Interviewer: The target is a predicted adenylate cyclase from Methanobacteriales: MIEVEVKAKISSGDEVSERIISLGGRHVSDEEQTDIYFNAPHRDFAETDEALRIRKTGERTFITYKGPKIDDRSKTRKELEVEVADAETAAGILESLGFRRVRDVLKERRTYSLEDFTISIDTVRGLGTYLEIERDLPDGSDYGDALSEIFELYRKLGVSEGFERKSYLELLEAEAE

The starting antibody Fv is: VH: EVQLVESGGGLVQPGGSLRLSCAASGFTLNNAGIHWVRQAPGKGLEWVGLIIPLNGYIIYDPKFQDRATISADNSKNTAYLQMNSLRAEDTAVYYCARNTKKGPDYWGQGTLVTVSS VL: DIQMTQSPSSLSASVGDRVTITCRASRDIYEYLNWYQQKPGKAPKVLIYYADDLYEGVPSRFSGSGSGTDYTLTISSLQPEDFATYYCLQGLSDARTFGQGTKVEIK

All structures and effects here are computed, not measured in experiments.

Interviewer: Numbering each chain sequentially, the first round changes heavy chain (HC) Thr100 to Tyr. What happens?

Designer: Thr100, in CDR-H3, shares a backbone hydrogen bond with target Asp72. Predicted affinity decreases sharply. No reliable pose emerges, perhaps because the loop cannot accommodate a ring there.

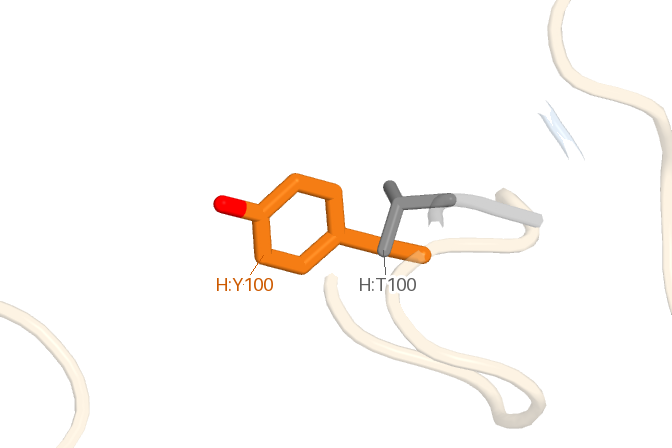
HC Thr100 to Tyr, with no target residue near enough to draw; close-ups show old side chains gray, new ones orange and target residues blue. Only one of the repeated predictions is pictured each time, with dashes for its possible hydrogen bonds; a bond that most other predictions lack is treated as absent in the text.

Interviewer: What about light chain (LC) Glu31 to Tyr with LC Leu92 to Arg?

Designer: Glu31 grazes target Arg165, while Leu92 rests against target Gly144 and Leu147 and bonds to Arg73 through its backbone. The pair is predicted to impair binding severely. There is no dependable pose; a charge may suit Leu92's hydrophobic contact poorly, but either substitution could be responsible.

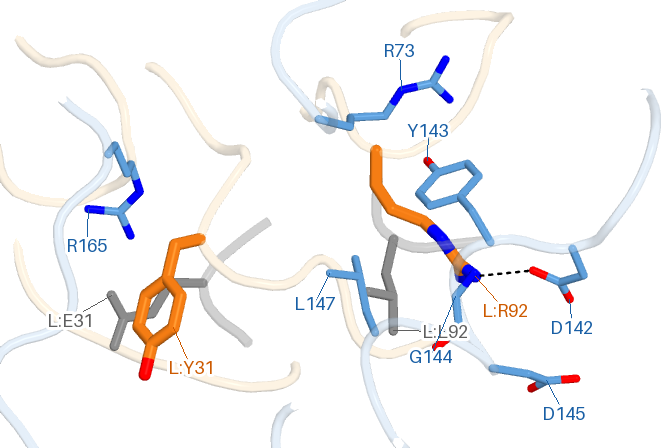
LC Glu31 to Tyr and Leu92 to Arg, near target Arg73, Gly144, Leu147 and Arg165.

Interviewer: And HC Asn31 to Phe?

Designer: Asn31, in CDR-H1, only brushes target Ile70. This is expected to enhance affinity greatly, and it becomes the running best. The ring lies against target Lys78, probably covering that side chain's hydrocarbon stretch. HC Leu54 also reaches target Arg77, although HC Tyr57 trades its bond to target Arg73 for contact with Ile2.

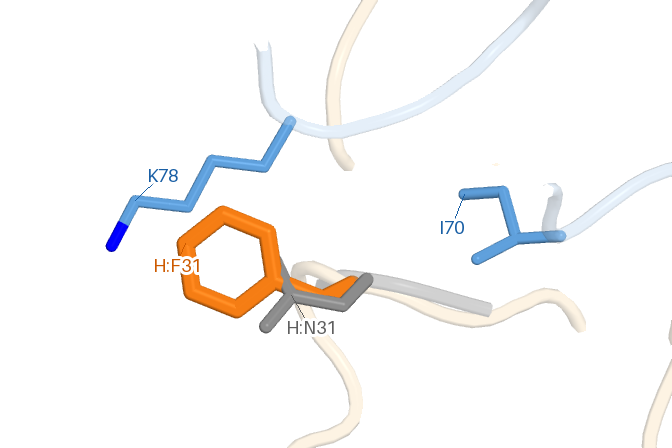
HC Asn31 to Phe, beside target Ile70 and Lys78.

Interviewer: From there, what do HC Asn99 to Gly and LC Tyr30 to Asp do?

Designer: Asn99 hydrogen-bonds to target Asp71 and the Ile70 backbone; Tyr30 touches target Phe151 and bonds to Arg155. By the model, this variant is far less likely to bind. It finds no convincing pose, plausibly because it gives up both an amide and an aromatic contact.

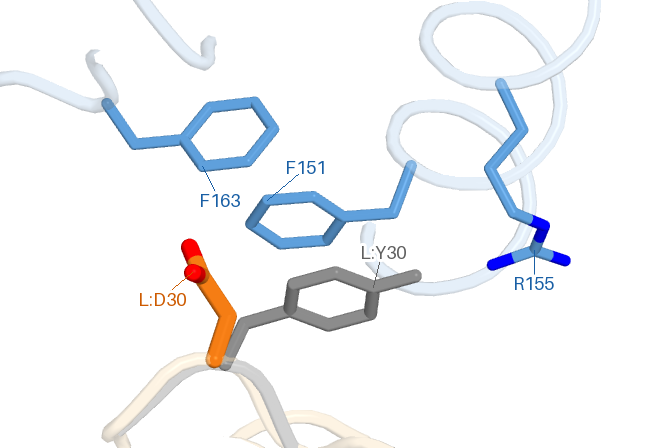
LC Tyr30 to Asp, near target Phe151, Arg155 and Phe163.

Interviewer: Suppose LC Tyr30 goes to Val, alongside HC Tyr57 to Gln?

Designer: Tyr30 has those same partners, and Tyr57 leans on target Ile2. Predicted affinity decreases steeply. Two rings are gone, but without a trustworthy pose this round cannot separate their effects.

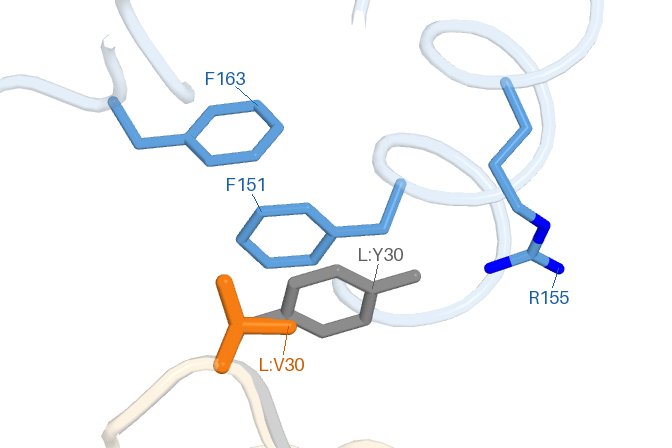
LC Tyr30 to Val, with target Phe151, Arg155 and Phe163.

Interviewer: And LC Tyr30 to Val alone?

Designer: That isolates the CDR-L1 residue touching target Phe151 and Arg155. It is predicted to diminish binding greatly, again leaving no credible pose. Valine is hydrophobic too, so tyrosine's reach, ring or hydroxyl probably matters.

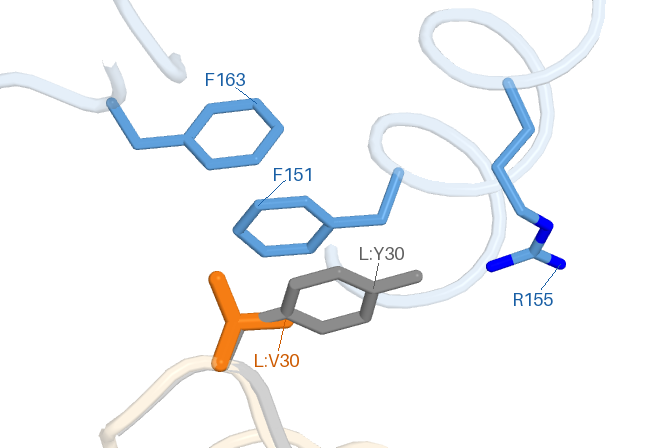
LC Tyr30 to Val as a single substitution, near target Phe151 and Arg155.

Interviewer: How does HC Asn55 to Asp fare?

Designer: Asn55, in CDR-H2, hydrogen-bonds to target Thr76. The substitution is expected to reduce affinity substantially. Aspartate bonds to target Ser74, Thr76 and the Lys75 backbone, but the pose moves, and contacts with target Ile2, Lys69 and Arg77 disappear. Those losses may outweigh the local gains.

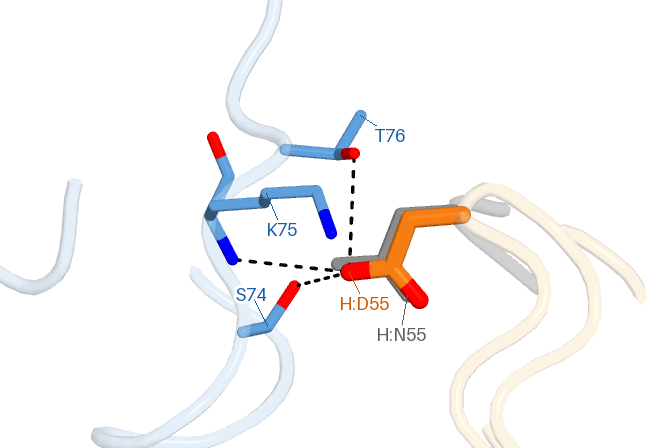
HC Asn55 to Asp, beside target Ser74, Lys75 and Thr76.

Interviewer: What about LC Tyr50 to Arg with LC Asp94 to Glu?

Designer: Tyr50 lies against target Arg165 and bonds to the Asp72 backbone; Asp94 forms a salt bridge with target Arg73. Predicted affinity decreases. The pose shifts, Arg50 faces the like-charged Arg165, and Glu94 scarcely reaches Arg73. Either the repulsion or the lost bridge could explain it.

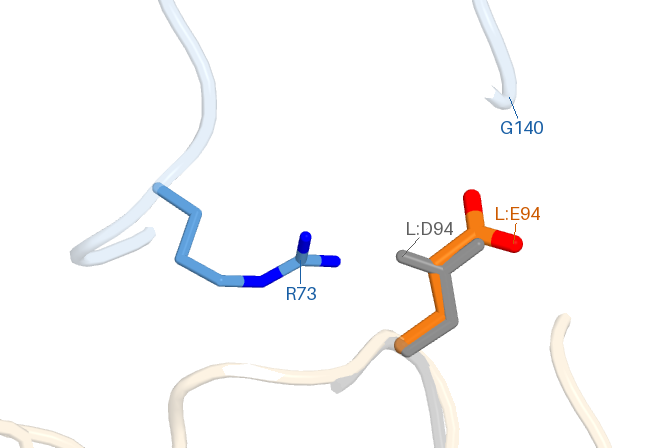
LC Asp94 to Glu, near target Arg73 and Gly140.

Interviewer: And HC Asn55 to Gly?

Designer: This removes the side chain bonding to target Thr76. The model makes binding much less likely and offers no reliable pose. Losing that bond or loosening the loop may be the cause.

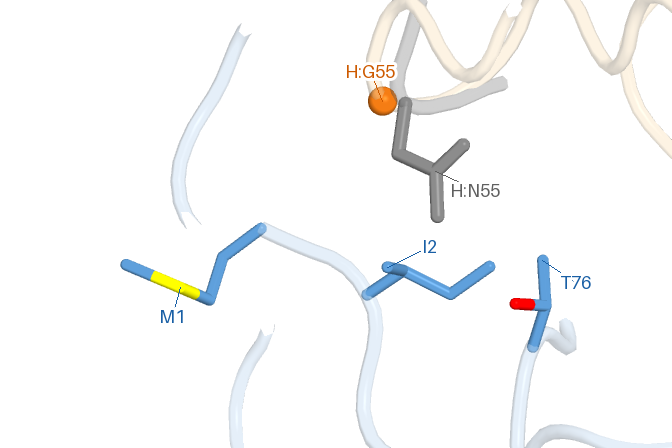
HC Asn55 to Gly, with target Met1, Ile2 and Thr76.

Interviewer: What follows from HC Thr100 to Val with HC Lys102 to Gly?

Designer: Thr100 has its backbone bond to target Asp72, which Lys102 only skims. Together they are predicted to impair binding badly. Gly102 gains a backbone bond to target Ile70, but Val100 loses the Asp72 bond, and the displaced binder drops bonds to Asp71 and Thr76. CDR-H3's shape seems sensitive, though neither substitution is isolated.

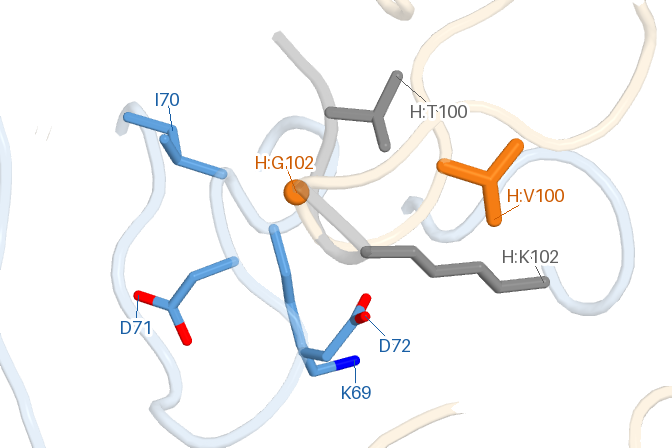
HC Thr100 to Val and Lys102 to Gly, along target Lys69 to Asp72.

Interviewer: Now HC Asn55 to Asp returns, with HC Asn99 to Gln. What happens?

Designer: Asn55 bonds to target Thr76, and Asn99 to target Asp71 and the Ile70 backbone. Predicted affinity increases, and both substitutions join the running best. The Thr76 and Ile70 bonds survive, while the Asp71 bond goes. HC Phe31 adds target Pro68, and HC Tyr57 regains Arg73. Since Asp55 alone lowers predicted affinity, the longer glutamine may allow a seating that accommodates it; Gln99 alone is untested.

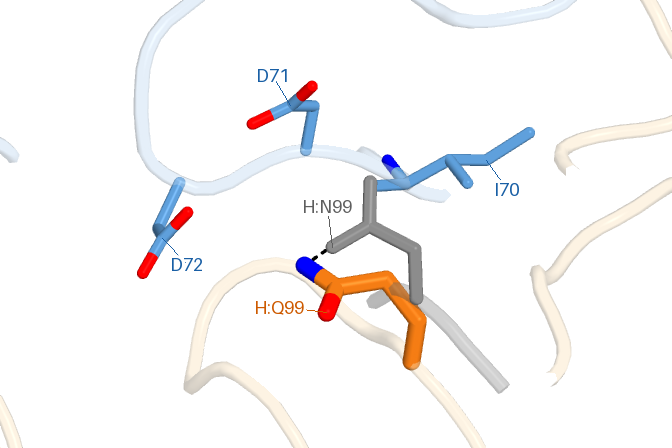
HC Asn99 to Gln, beside target Ile70, Asp71 and Asp72.

Interviewer: How about HC Phe31 to Ile with LC Gly91 to Glu?

Designer: Phe31 nestles against target Pro68 and Lys78; Gly91 hardly meets target Asp72 and Arg73. Expect much reduced affinity. Ile31 touches target Thr48 instead, and HC Leu54 loses target Ile70 and Arg77. Glu91 makes a backbone bond to Arg73. Losing the ring is a plausible cause, but the glutamate may contribute.

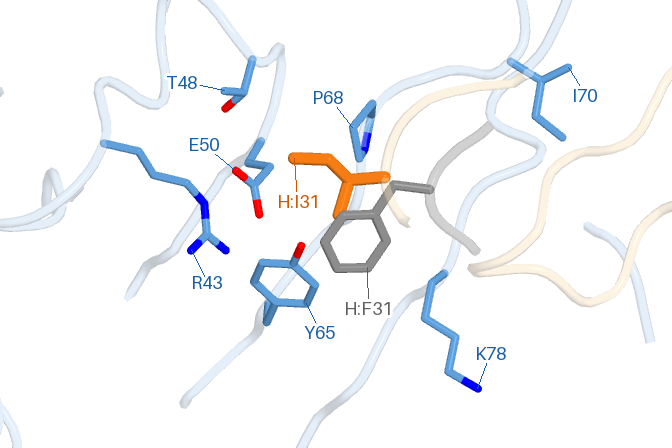
HC Phe31 to Ile, with target Thr48, Pro68, Ile70 and Lys78.

Interviewer: And HC Asn30 to Asp with HC Tyr57 to Lys?

Designer: Asn30 is at the edge of target Ile70, while Tyr57 bonds to target Arg73 and contacts Tyr143. The pair is predicted to boost binding and becomes the running best. Asp30 forms a salt bridge with target Lys78. Lys57 keeps the Tyr143 contact and bonds to the target's Ser141 backbone. Either new interaction could supply the benefit.

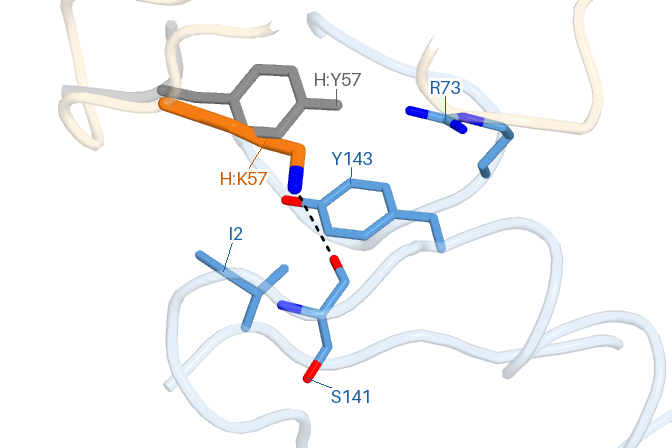
HC Tyr57 to Lys, near target Arg73, Ser141 and Tyr143.

Interviewer: What does HC Gly33 to Ser do?

Designer: Gly33 makes only glancing contact with target Ile70. The substitution is expected to reduce affinity. Serine bonds to the Ile70 backbone, while HC Gln99 switches from there to target Asp72. The new bond apparently displaces an existing one.

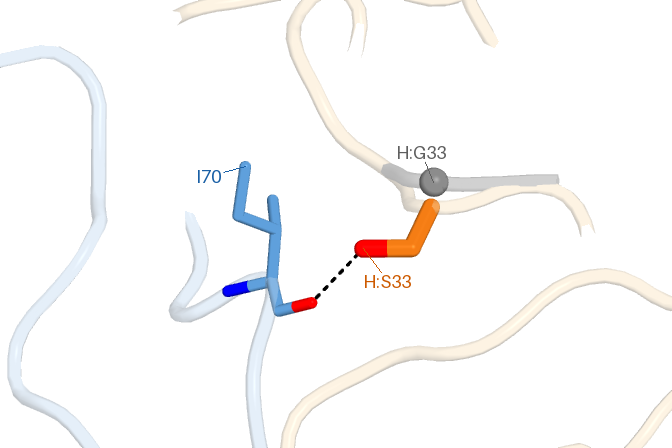
HC Gly33 to Ser, beside target Ile70.

Interviewer: And LC Tyr50 to Asp with LC Ser93 to Arg?

Designer: Tyr50 lies against and bonds to target Arg165; Ser93's backbone bonds to target Arg73. Predicted affinity decreases. Asp50 and Arg93 form salt bridges with target Arg165 and Asp142, respectively, but the ring contact goes, as does LC Leu92's backbone bond to target Gly144. Charge pairs must pay for shedding water and may not offset those losses.

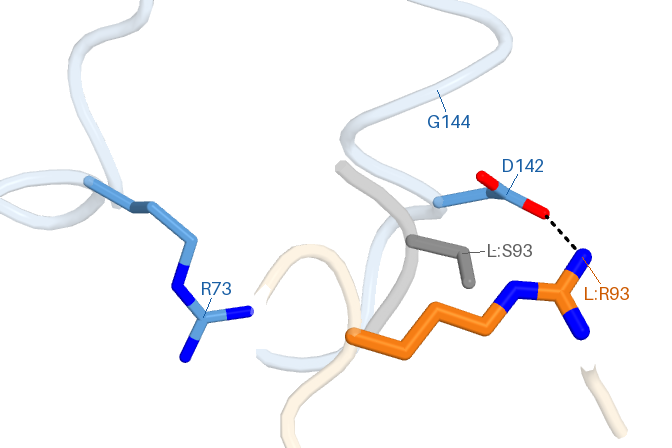
LC Ser93 to Arg, near target Arg73, Asp142 and Gly144.

Interviewer: Which design comes out best overall?

Designer: The one carrying HC Asn30 to Asp, Asn31 to Phe, Asn55 to Asp, Tyr57 to Lys and Asn99 to Gln, with the LC unchanged. Its modelled interface is confident, and its predicted affinity is far above the start's: VH: EVQLVESGGGLVQPGGSLRLSCAASGFTLDFAGIHWVRQAPGKGLEWVGLIIPLDGKIIYDPKFQDRATISADNSKNTAYLQMNSLRAEDTAVYYCARQTKKGPDYWGQGTLVTVSS VL: DIQMTQSPSSLSASVGDRVTITCRASRDIYEYLNWYQQKPGKAPKVLIYYADDLYEGVPSRFSGSGSGTDYTLTISSLQPEDFATYYCLQGLSDARTFGQGTKVEIK

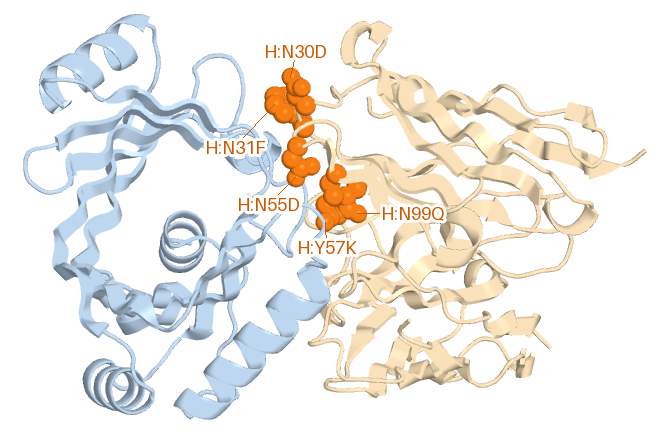
The final complex, with the target pale blue, the binder pale orange and substituted side chains as orange spheres.

Interviewer: So what does this target want from a binder?

Designer: The predictions favor a close fit around the target loop from Pro68 to Lys78. On the HC, that means a ring at 31 against Pro68 and Lys78, and hydrophobic Ile52 and Leu54 against Ile70. They favor Asp55 when paired with Gln99, whose amide bonds to the Ile70 backbone, and Asp30 together with Lys57, reaching target Lys78 and Ser141. HC Lys101 supplies a positive charge for target Asp49 and Glu170.

On the LC, they favor keeping Tyr30 against target Phe151, Tyr50 against Arg165, Leu92 against Leu147, and Asp94 paired with Arg73, though only Tyr30 is tested alone.

They disfavor shrinking those LC tyrosines, enlarging HC Gly33 or Thr100, stripping the side chain from HC 55, and adding polar contacts at the expense of existing ones.